The antibody Fv covered a patch of an alphaproteobacterial ferredoxin made up of an exposed strand, the glutamate-rich loop and helix that follow it, and parts of neighboring loops and another helix. All structures and binding outcomes described here were computed, and none came from an assay.

Target: MIEPFRRHIFVCTNKRDGRPACEDHGAKDALARMKEAVNALPPAEREGVRVSAAGCLGRCAQGPVAVAYPAGEWISYESAEELTRFAMDAIKPD

Starting design: VH: QITLKESGPTLVKPTQTLTLTCSFSGFSLDTPGMRVGWIRQPPGKALEWLALISWYDGKSHTTSLKTRLTISKDTSKNQVVLTMTNMDPVDTATYYCARRDQNLQEIIGGLDIWGQGTTVTVSS VL: ELVLTQPPSVSAAPGQKVTISCSGSSSKFELYLISWYQQLPGTAPKLLIYDNDERPSGIPDRFSGSKSGTSATLGITGLQTGDEADYYCGTYDKPLRLYVFGGGTELTVL

Backbone model:
Amino acid sequence: MIEPFRRHIFVCTNKRDGRPACEDHGAKDALARMKEAVNALPPAEREGVRVSAAGCLGRCAQGPVAVAYPAGEWISYESAEELTRFAMDAIKPD
Amino acid sequence: QITLKESGPTLVKPTQTLTLTCSFSGFSLDTPGMRVGWIRQPPGKALEWLALISWYDGKSHTTSLKTRLTISKDTSKNQVVLTMTNMDPVDTATYYCARRDQNLQEIIGGLDIWGQGTTVTVSS
Amino acid sequence: ELVLTQPPSVSAAPGQKVTISCSGSSSKFELYLISWYQQLPGTAPKLLIYDNDERPSGIPDRFSGSKSGTSATLGITGLQTGDEADYYCGTYDKPLRLYVFGGGTELTVL
């Protein structure tokens, strides 16, 4: 059995020709800045935390978007700062 | 039930500072994606956006009034406060607060809940 | 800064259909998600349409929204006298973190 991550955050970096998508709003840069902030946490705080780039999450019209599991919480974020704060909130212990 | 209500003085003299409070219930501004903003409407005129504060304490202000506006929140009281300095008779308007939820579980992208508004008259 | 332009007024008879336009000043208008608000006389605005064409719960389907090119449209069918109101389009400008409203359209039902 593959053990699930304690927290898994998917950040959409999808790009579509001729239509709005998450990359059109700088999602890759926001993901990189958020990863840097998560990686700067003490090891105990980031244990079991995974951050993944994802293709289409089905909500590109509301992009840029991210989702955090296991809670299943979505956000349409406006900046790398907001995405980073979402990640920090999502990874807090229960 | 989600509600917002504006409170503050209804009459202000020119040059004074206006402080308005938006008190809300049924949601928390600490919820990721949540935002509360202020809009005004002079008598017989269009809606004018003023300022926004977000769950992560991100703030913005309309460019034309940026130097006169301050927005803050008190999450323990479910309140957002707008301060506007150097009031002038042209600032006479009804002032509204409203929320926007960018947590997409409800998929609501507009200003979905508004307060009833409070009318502020600026007169000597 | 994005400017949203609406006609100042429109009118139609009860039972008819009316459309209200909202045109954007930016070539990037396709990226914006347009909302529509109804303001009945003496009341706060109420959200009618969000994300270009979605209706909140409780809004009847005779209200509809669409967007194409640099223009968005609110459609109202089966007009009722209770629909006399001001209608505003609006959008959130994510880069500036600001809402923008159109100038409003007064609907008269004759």

Numbering is sequential along each chain. Antibody residues carry the prefix VH or VL, and residues without a prefix belong to the target.

The first candidate, VL Tyr92Arg, replaced a CDR-L3 tyrosine that hydrogen-bonded to Glu78. The substitution seemed to leave predicted affinity lower, and the starting design was retained. Arginine can pair with glutamate, but the complex could not be modelled reliably, so no contacts explained the loss.

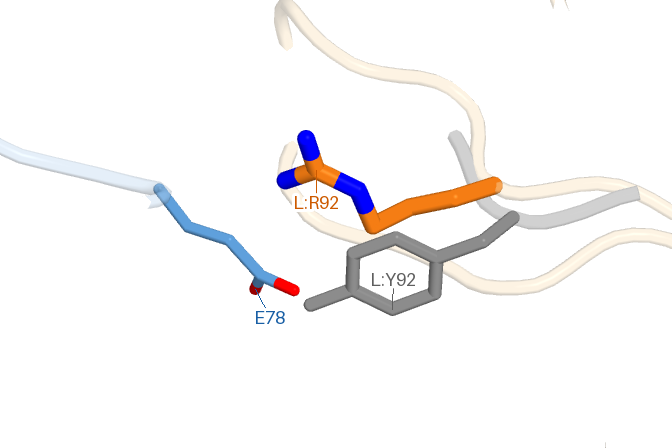
VL Tyr92Arg beside Glu78, with the old side chain gray, the new one orange and target residues blue. In every panel, a dashed line is a polar contact in that particular model; a bond that most other predictions lack is treated as absent in the text.

VH Gly109His added a side chain at a CDR-H3 position that had no persistent contact with the target. Relative to the starting design, it was predicted to bind better, and it became the best design so far. The histidine lay against Gln62 and hydrogen-bonded to Ser76, while VH Ile107 also gained contact with Ser76. The polar ring probably filled unused space beside these two polar residues.

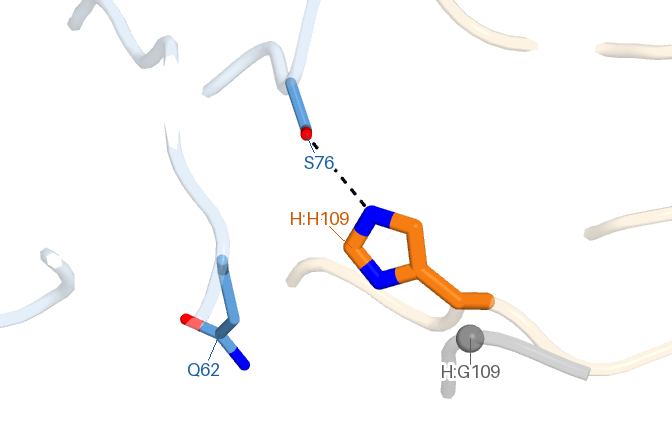
VH Gly109His with Gln62 and Ser76.

The next candidate combined VH Tyr56Phe and VH Leu104Gly. The CDR-H2 tyrosine had hydrogen-bonded to Glu78, rested against Glu81, Glu82 and Arg85, and bonded to Arg85 through its backbone; the CDR-H3 leucine had touched Glu73. Predicted affinity improved, and both substitutions were carried forward. Phenylalanine kept the helix packing without the hydrogen bonds, while the glycine backbone bonded to Arg59 and to the backbone of Trp74. Glycine may have let the loop approach the strand, although neither substitution was tested alone.

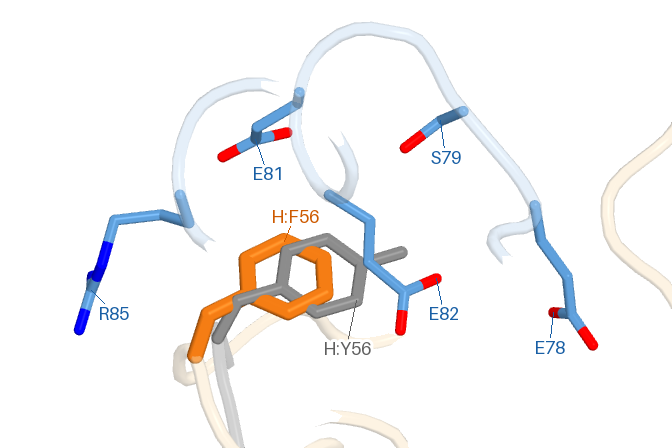
VH Tyr56Phe with Glu78, Glu81, Glu82 and Arg85.

VH Gln102Phe replaced a CDR-H3 glutamine that lay against Ser76, bonded to that residue's backbone through both main chain and side chain, and hydrogen-bonded to Glu78. Modelled in complex, the variant was seemingly a weaker binder and was set aside. Phenylalanine only grazed Trp74 and Ile75, and neighboring VH Asn103 lost its bonds to Glu73 and Trp74. The bulky ring probably disturbed the pairing of loop and strand.

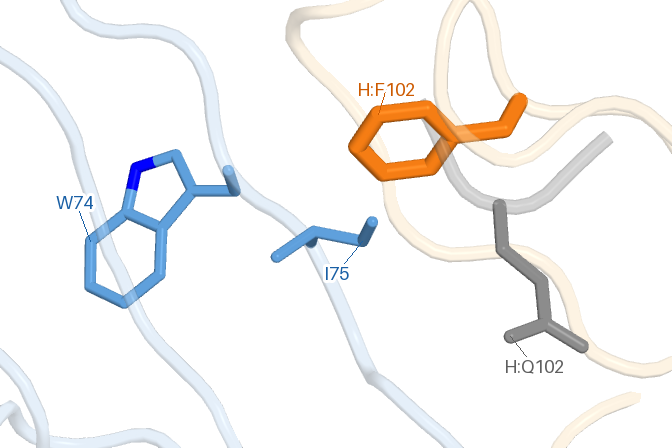
VH Gln102Phe near Trp74 and Ile75, with the earlier binder superimposed on the new pose.

VH Arg35His was tried together with VH Gly104Leu. The CDR-H1 arginine had formed salt bridges with Glu78 and Glu82, and the glycine had bonded to Arg59 and Trp74. The pair appeared to leave computed affinity far lower and was dropped. No dependable structure emerged. Histidine, shorter and mostly neutral, would struggle to bridge both glutamates, but the restored leucine may also have contributed.

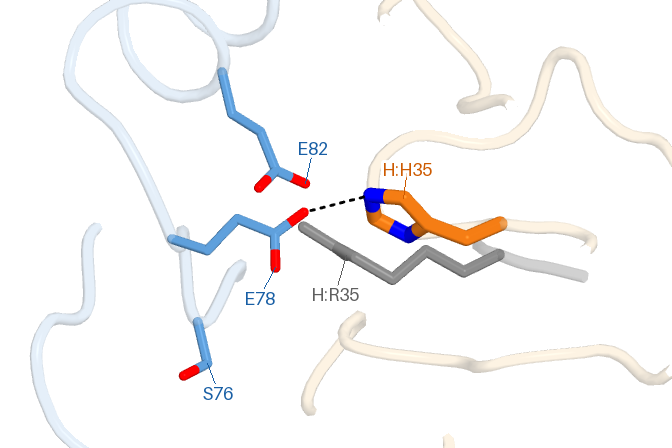
VH Arg35His with Ser76, Glu78 and Glu82.

VH Gln102Trp exchanged the glutamine that bonded to Ser76 and Glu78 for an indole ring. Against the best design so far, it was expected to bind worse and was not kept. Tryptophan packed along Trp74, Ile75 and Ser76 and bonded to the Trp74 backbone. However, the Ser76 backbone pairing disappeared, as did bonds from VH Asn103 and VH Gly104. The added packing apparently could not repay these losses.

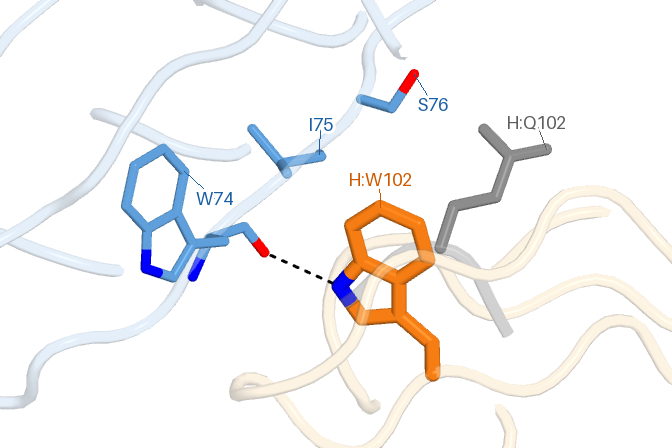
VH Gln102Trp with Trp74, Ile75 and Ser76, the earlier binder overlaid on the new pose.

VL Leu31Met altered a CDR-L1 residue resting against Pro20, Asp24 and His25. Predicted affinity was essentially unchanged, so leucine stayed. Methionine touched the same residues, which suggested that either medium-sized nonpolar side chain could serve.

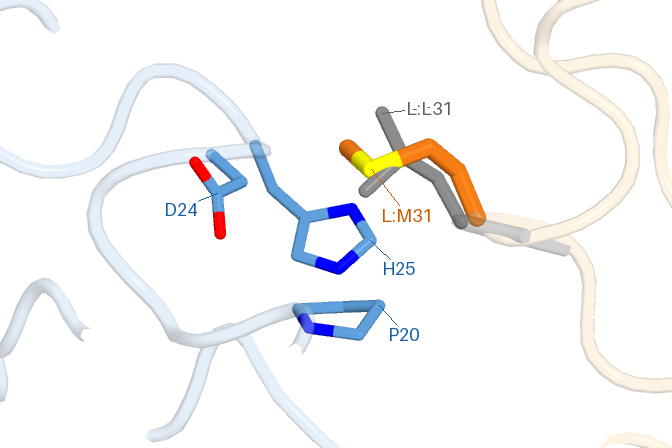
VL Leu31Met with Pro20, Asp24 and His25.

VL Tyr92Ala removed the ring that touched and hydrogen-bonded to Glu78. The modelled variant was seemingly a stronger binder and became the best design so far. Alanine scarcely reached Glu78, and VH Gln102 lost its bond to that residue, while VL Lys94 gained one to the Gly63 backbone. The loop may have settled differently without the ring, but the contacts did not clearly explain the gain.

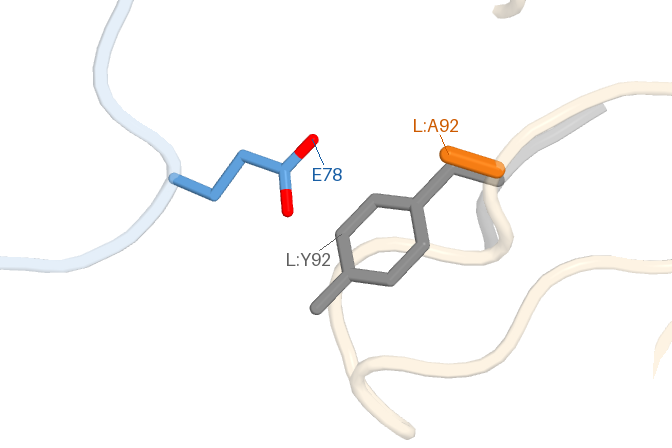
VL Tyr92Ala beside Glu78.

VL Ala92Arg then placed a long, charged side chain where alanine had only brushed Glu78. It seemed to leave predicted affinity where it was, and alanine was retained. Arginine formed a salt bridge with Glu78, and VH Gln102 regained its bond there, but VL Lys94 lost its bond to Gly63. These changes may have offset one another. Since arginine had fared worse than tyrosine in the starting design, its effect probably depended on the surrounding substitutions.

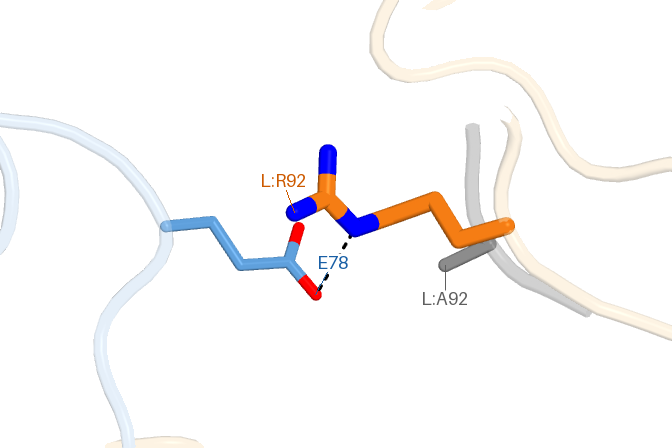
VL Ala92Arg beside Glu78.

VH Gln102Asn shortened the amide side chain that lay against Ser76 and bonded to its backbone. Relative to the best design so far, it was predicted to bind about equally and was not adopted. Asparagine preserved the Ser76 contacts and added a bond to Glu78, though contacts with Ile75 and Gly63 were lost elsewhere. Unlike the aromatic rings, a small amide seemed compatible with the backbone pairing.

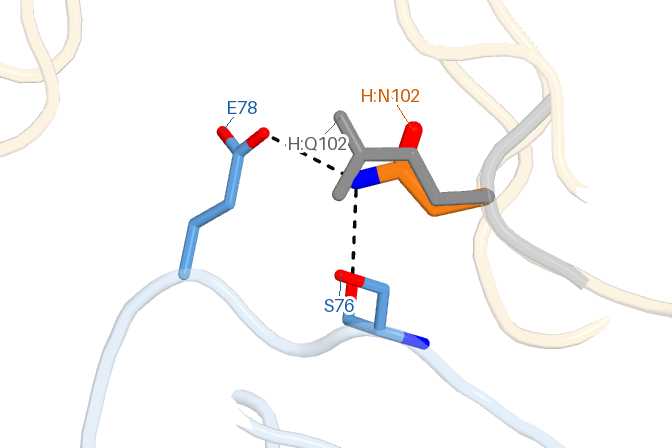
VH Gln102Asn with Ser76 and Glu78.

VH Asn103Gly removed a CDR-H3 side chain that hydrogen-bonded to Glu73 and the Trp74 backbone. Computed affinity improved, and the substitution was carried forward. Glycine itself made little contact, and VH Gly104 lost its bond to Arg59. However, VH Gln105 gained a bond to the Gly72 backbone, and VH Ile107 settled against Gln62 and Trp74. Greater backbone freedom probably let these neighbors fit the strand better.

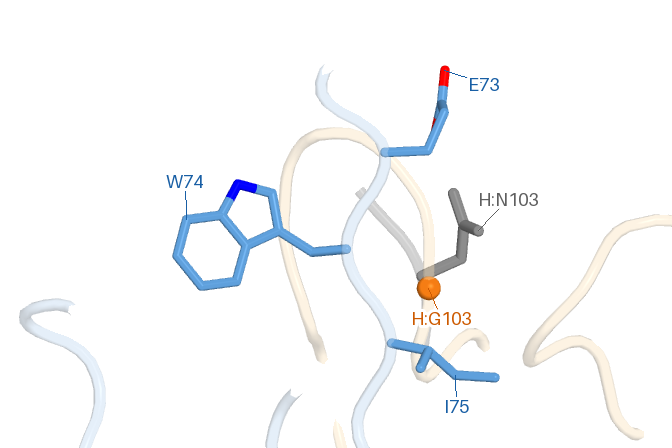
VH Asn103Gly with Glu73, Trp74 and Ile75.

VH Gln102Asn was tried again in this altered loop, where glutamine still paired with Ser76. In the modelled complex it seemed no different as a binder, and glutamine remained. Asparagine again held Ser76 and reached Glu78, while VH His109 gained packing against Ser76 and VH Ile107 lost it against Gln62. The extra hydrogen bond apparently offered no net benefit.

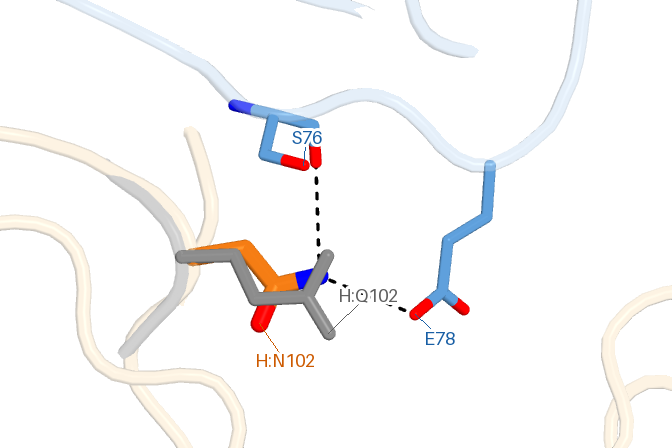
VH Gln102Asn beside Ser76 and Glu78.

VH Arg100Ser changed a CDR-H3 residue with no lasting target contact. It appeared to leave predicted affinity far lower and was discarded. The complex could not be placed with confidence, so contacts offered no explanation. The arginine may have supported the loop's shape or supplied positive charge near an acidic surface.

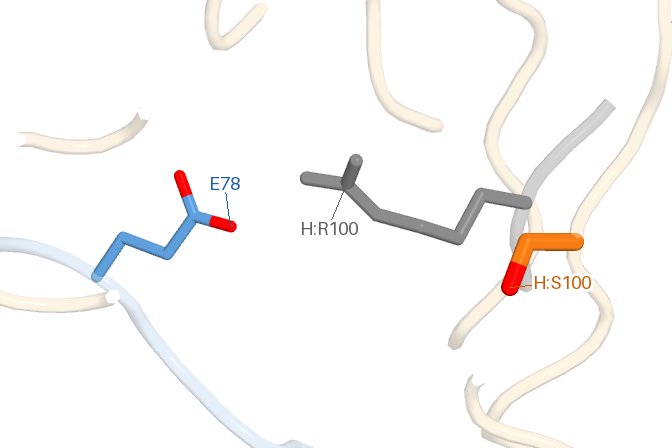
VH Arg100Ser with Glu78.

VH Gly33Tyr introduced a ring in CDR-H1, where glycine had lightly touched Ile75 and Glu82. Compared with the best design so far, it was expected to bind far worse, and glycine stayed. Tyrosine packed against Ile75, but VH Arg35 lost its salt bridge to Glu78, and VH Trp55 lost its bond to Glu82 and its contact with Arg85. The ring probably wedged these residues away from their partners.

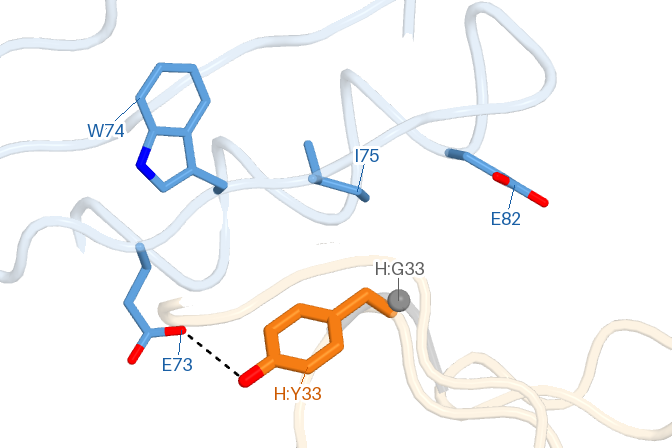
VH Gly33Tyr with Glu73, Trp74, Ile75 and Glu82.

Another candidate joined VH Trp55Lys with VH Gln105Glu. The CDR-H2 tryptophan had nestled among Ile75, Glu82, Arg85 and Phe86, bonding to Glu82; the CDR-H3 glutamine had bonded to Glu73 and the Gly72 backbone. Predicted affinity was greatly reduced, and neither was kept. Lysine instead formed a salt bridge with Asp89, and glutamate made only a backbone bond to Arg59. Lost aromatic packing and repulsion from Glu73 were both plausible causes, but could not be separated.

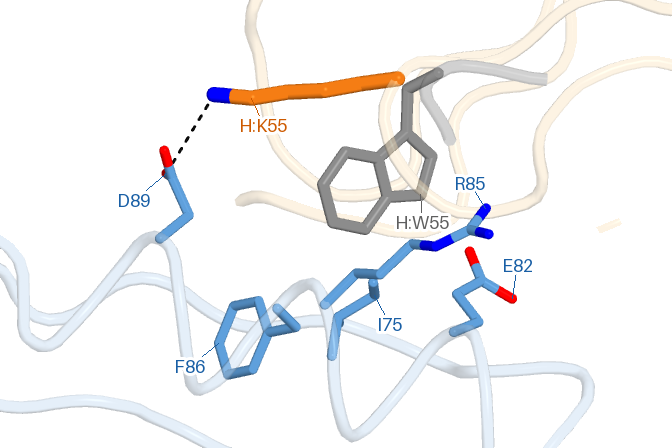
VH Trp55Lys with Ile75, Glu82, Arg85, Phe86 and Asp89.

VL Ala92Ile enlarged a residue that by now made no consistent target contact. The modelled variant seemed neither stronger nor weaker, so alanine stayed. Isoleucine also failed to engage the target, suggesting that there was room for it but little to gain.

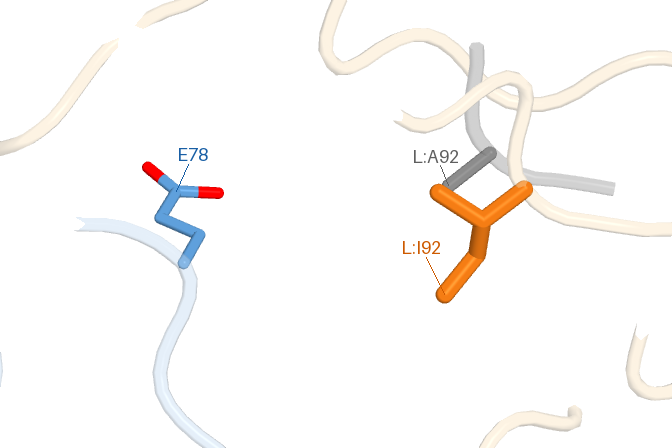
VL Ala92Ile with Glu78.

VH Gln105Asn shortened the side chain that bonded to Gly72 and Glu73. It seemed to leave computed affinity about where it was, and glutamine was retained. Asparagine merely brushed Glu73, so those bonds probably contributed little, perhaps because water could replace them.

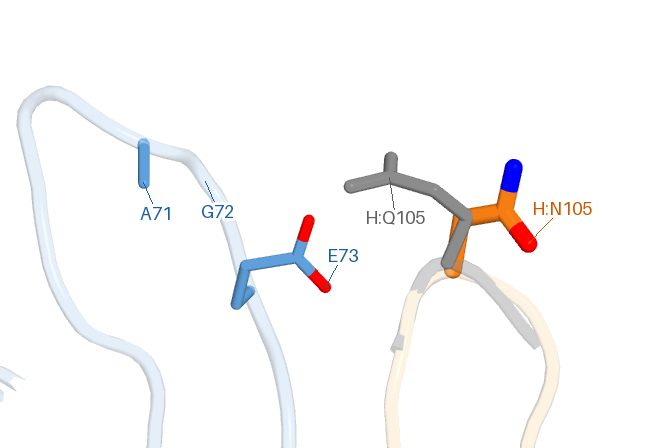
VH Gln105Asn with Ala71, Gly72 and Glu73.

The best design overall carried VH Tyr56Phe, VH Asn103Gly, VH Leu104Gly, VH Gly109His and VL Tyr92Ala. It was predicted to bind far better than the starting design, although its interface was modelled with only moderate confidence.

Final design: VH: QITLKESGPTLVKPTQTLTLTCSFSGFSLDTPGMRVGWIRQPPGKALEWLALISWFDGKSHTTSLKTRLTISKDTSKNQVVLTMTNMDPVDTATYYCARRDQGGQEIIHGLDIWGQGTTVTVSS VL: ELVLTQPPSVSAAPGQKVTISCSGSSSKFELYLISWYQQLPGTAPKLLIYDNDERPSGIPDRFSGSKSGTSATLGITGLQTGDEADYYCGTADKPLRLYVFGGGTELTVL

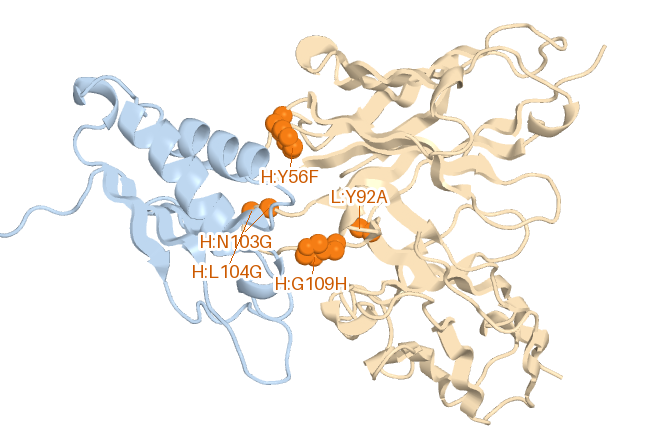
The whole final complex, with the target pale blue, the binder pale orange and side chains that differ from the start as orange spheres.

On the target's acidic loop and helix, the predictions favored a positive charge flanked by aromatic rings. VH Arg35 bridged Glu78 and Glu82, VH Trp55 covered Ile75 and Phe86, and VH Phe56 lay along the helix. The evidence for these residues came from their contacts and from paired substitutions.

Along the strand, the predictions favored a flexible CDR-H3 able to pair backbone with backbone at Trp74 and Ser76. This meant glutamine or asparagine at VH 102, glycines at VH 103 and 104, and histidine at VH 109, with VH Ile107 supplying nonpolar packing. They also favored keeping VH Arg100 despite its lack of stable contact. The light chain was more permissive, accepting leucine or methionine at VL 31, while alanine sufficed at VL 92.

The changes to avoid, by these predictions, were aromatic bulk at VH 33 or VH 102, serine at VH 100, and combinations that removed VH Arg35 or VH Trp55. An added salt bridge or hydrogen bond did not by itself ensure better predicted binding.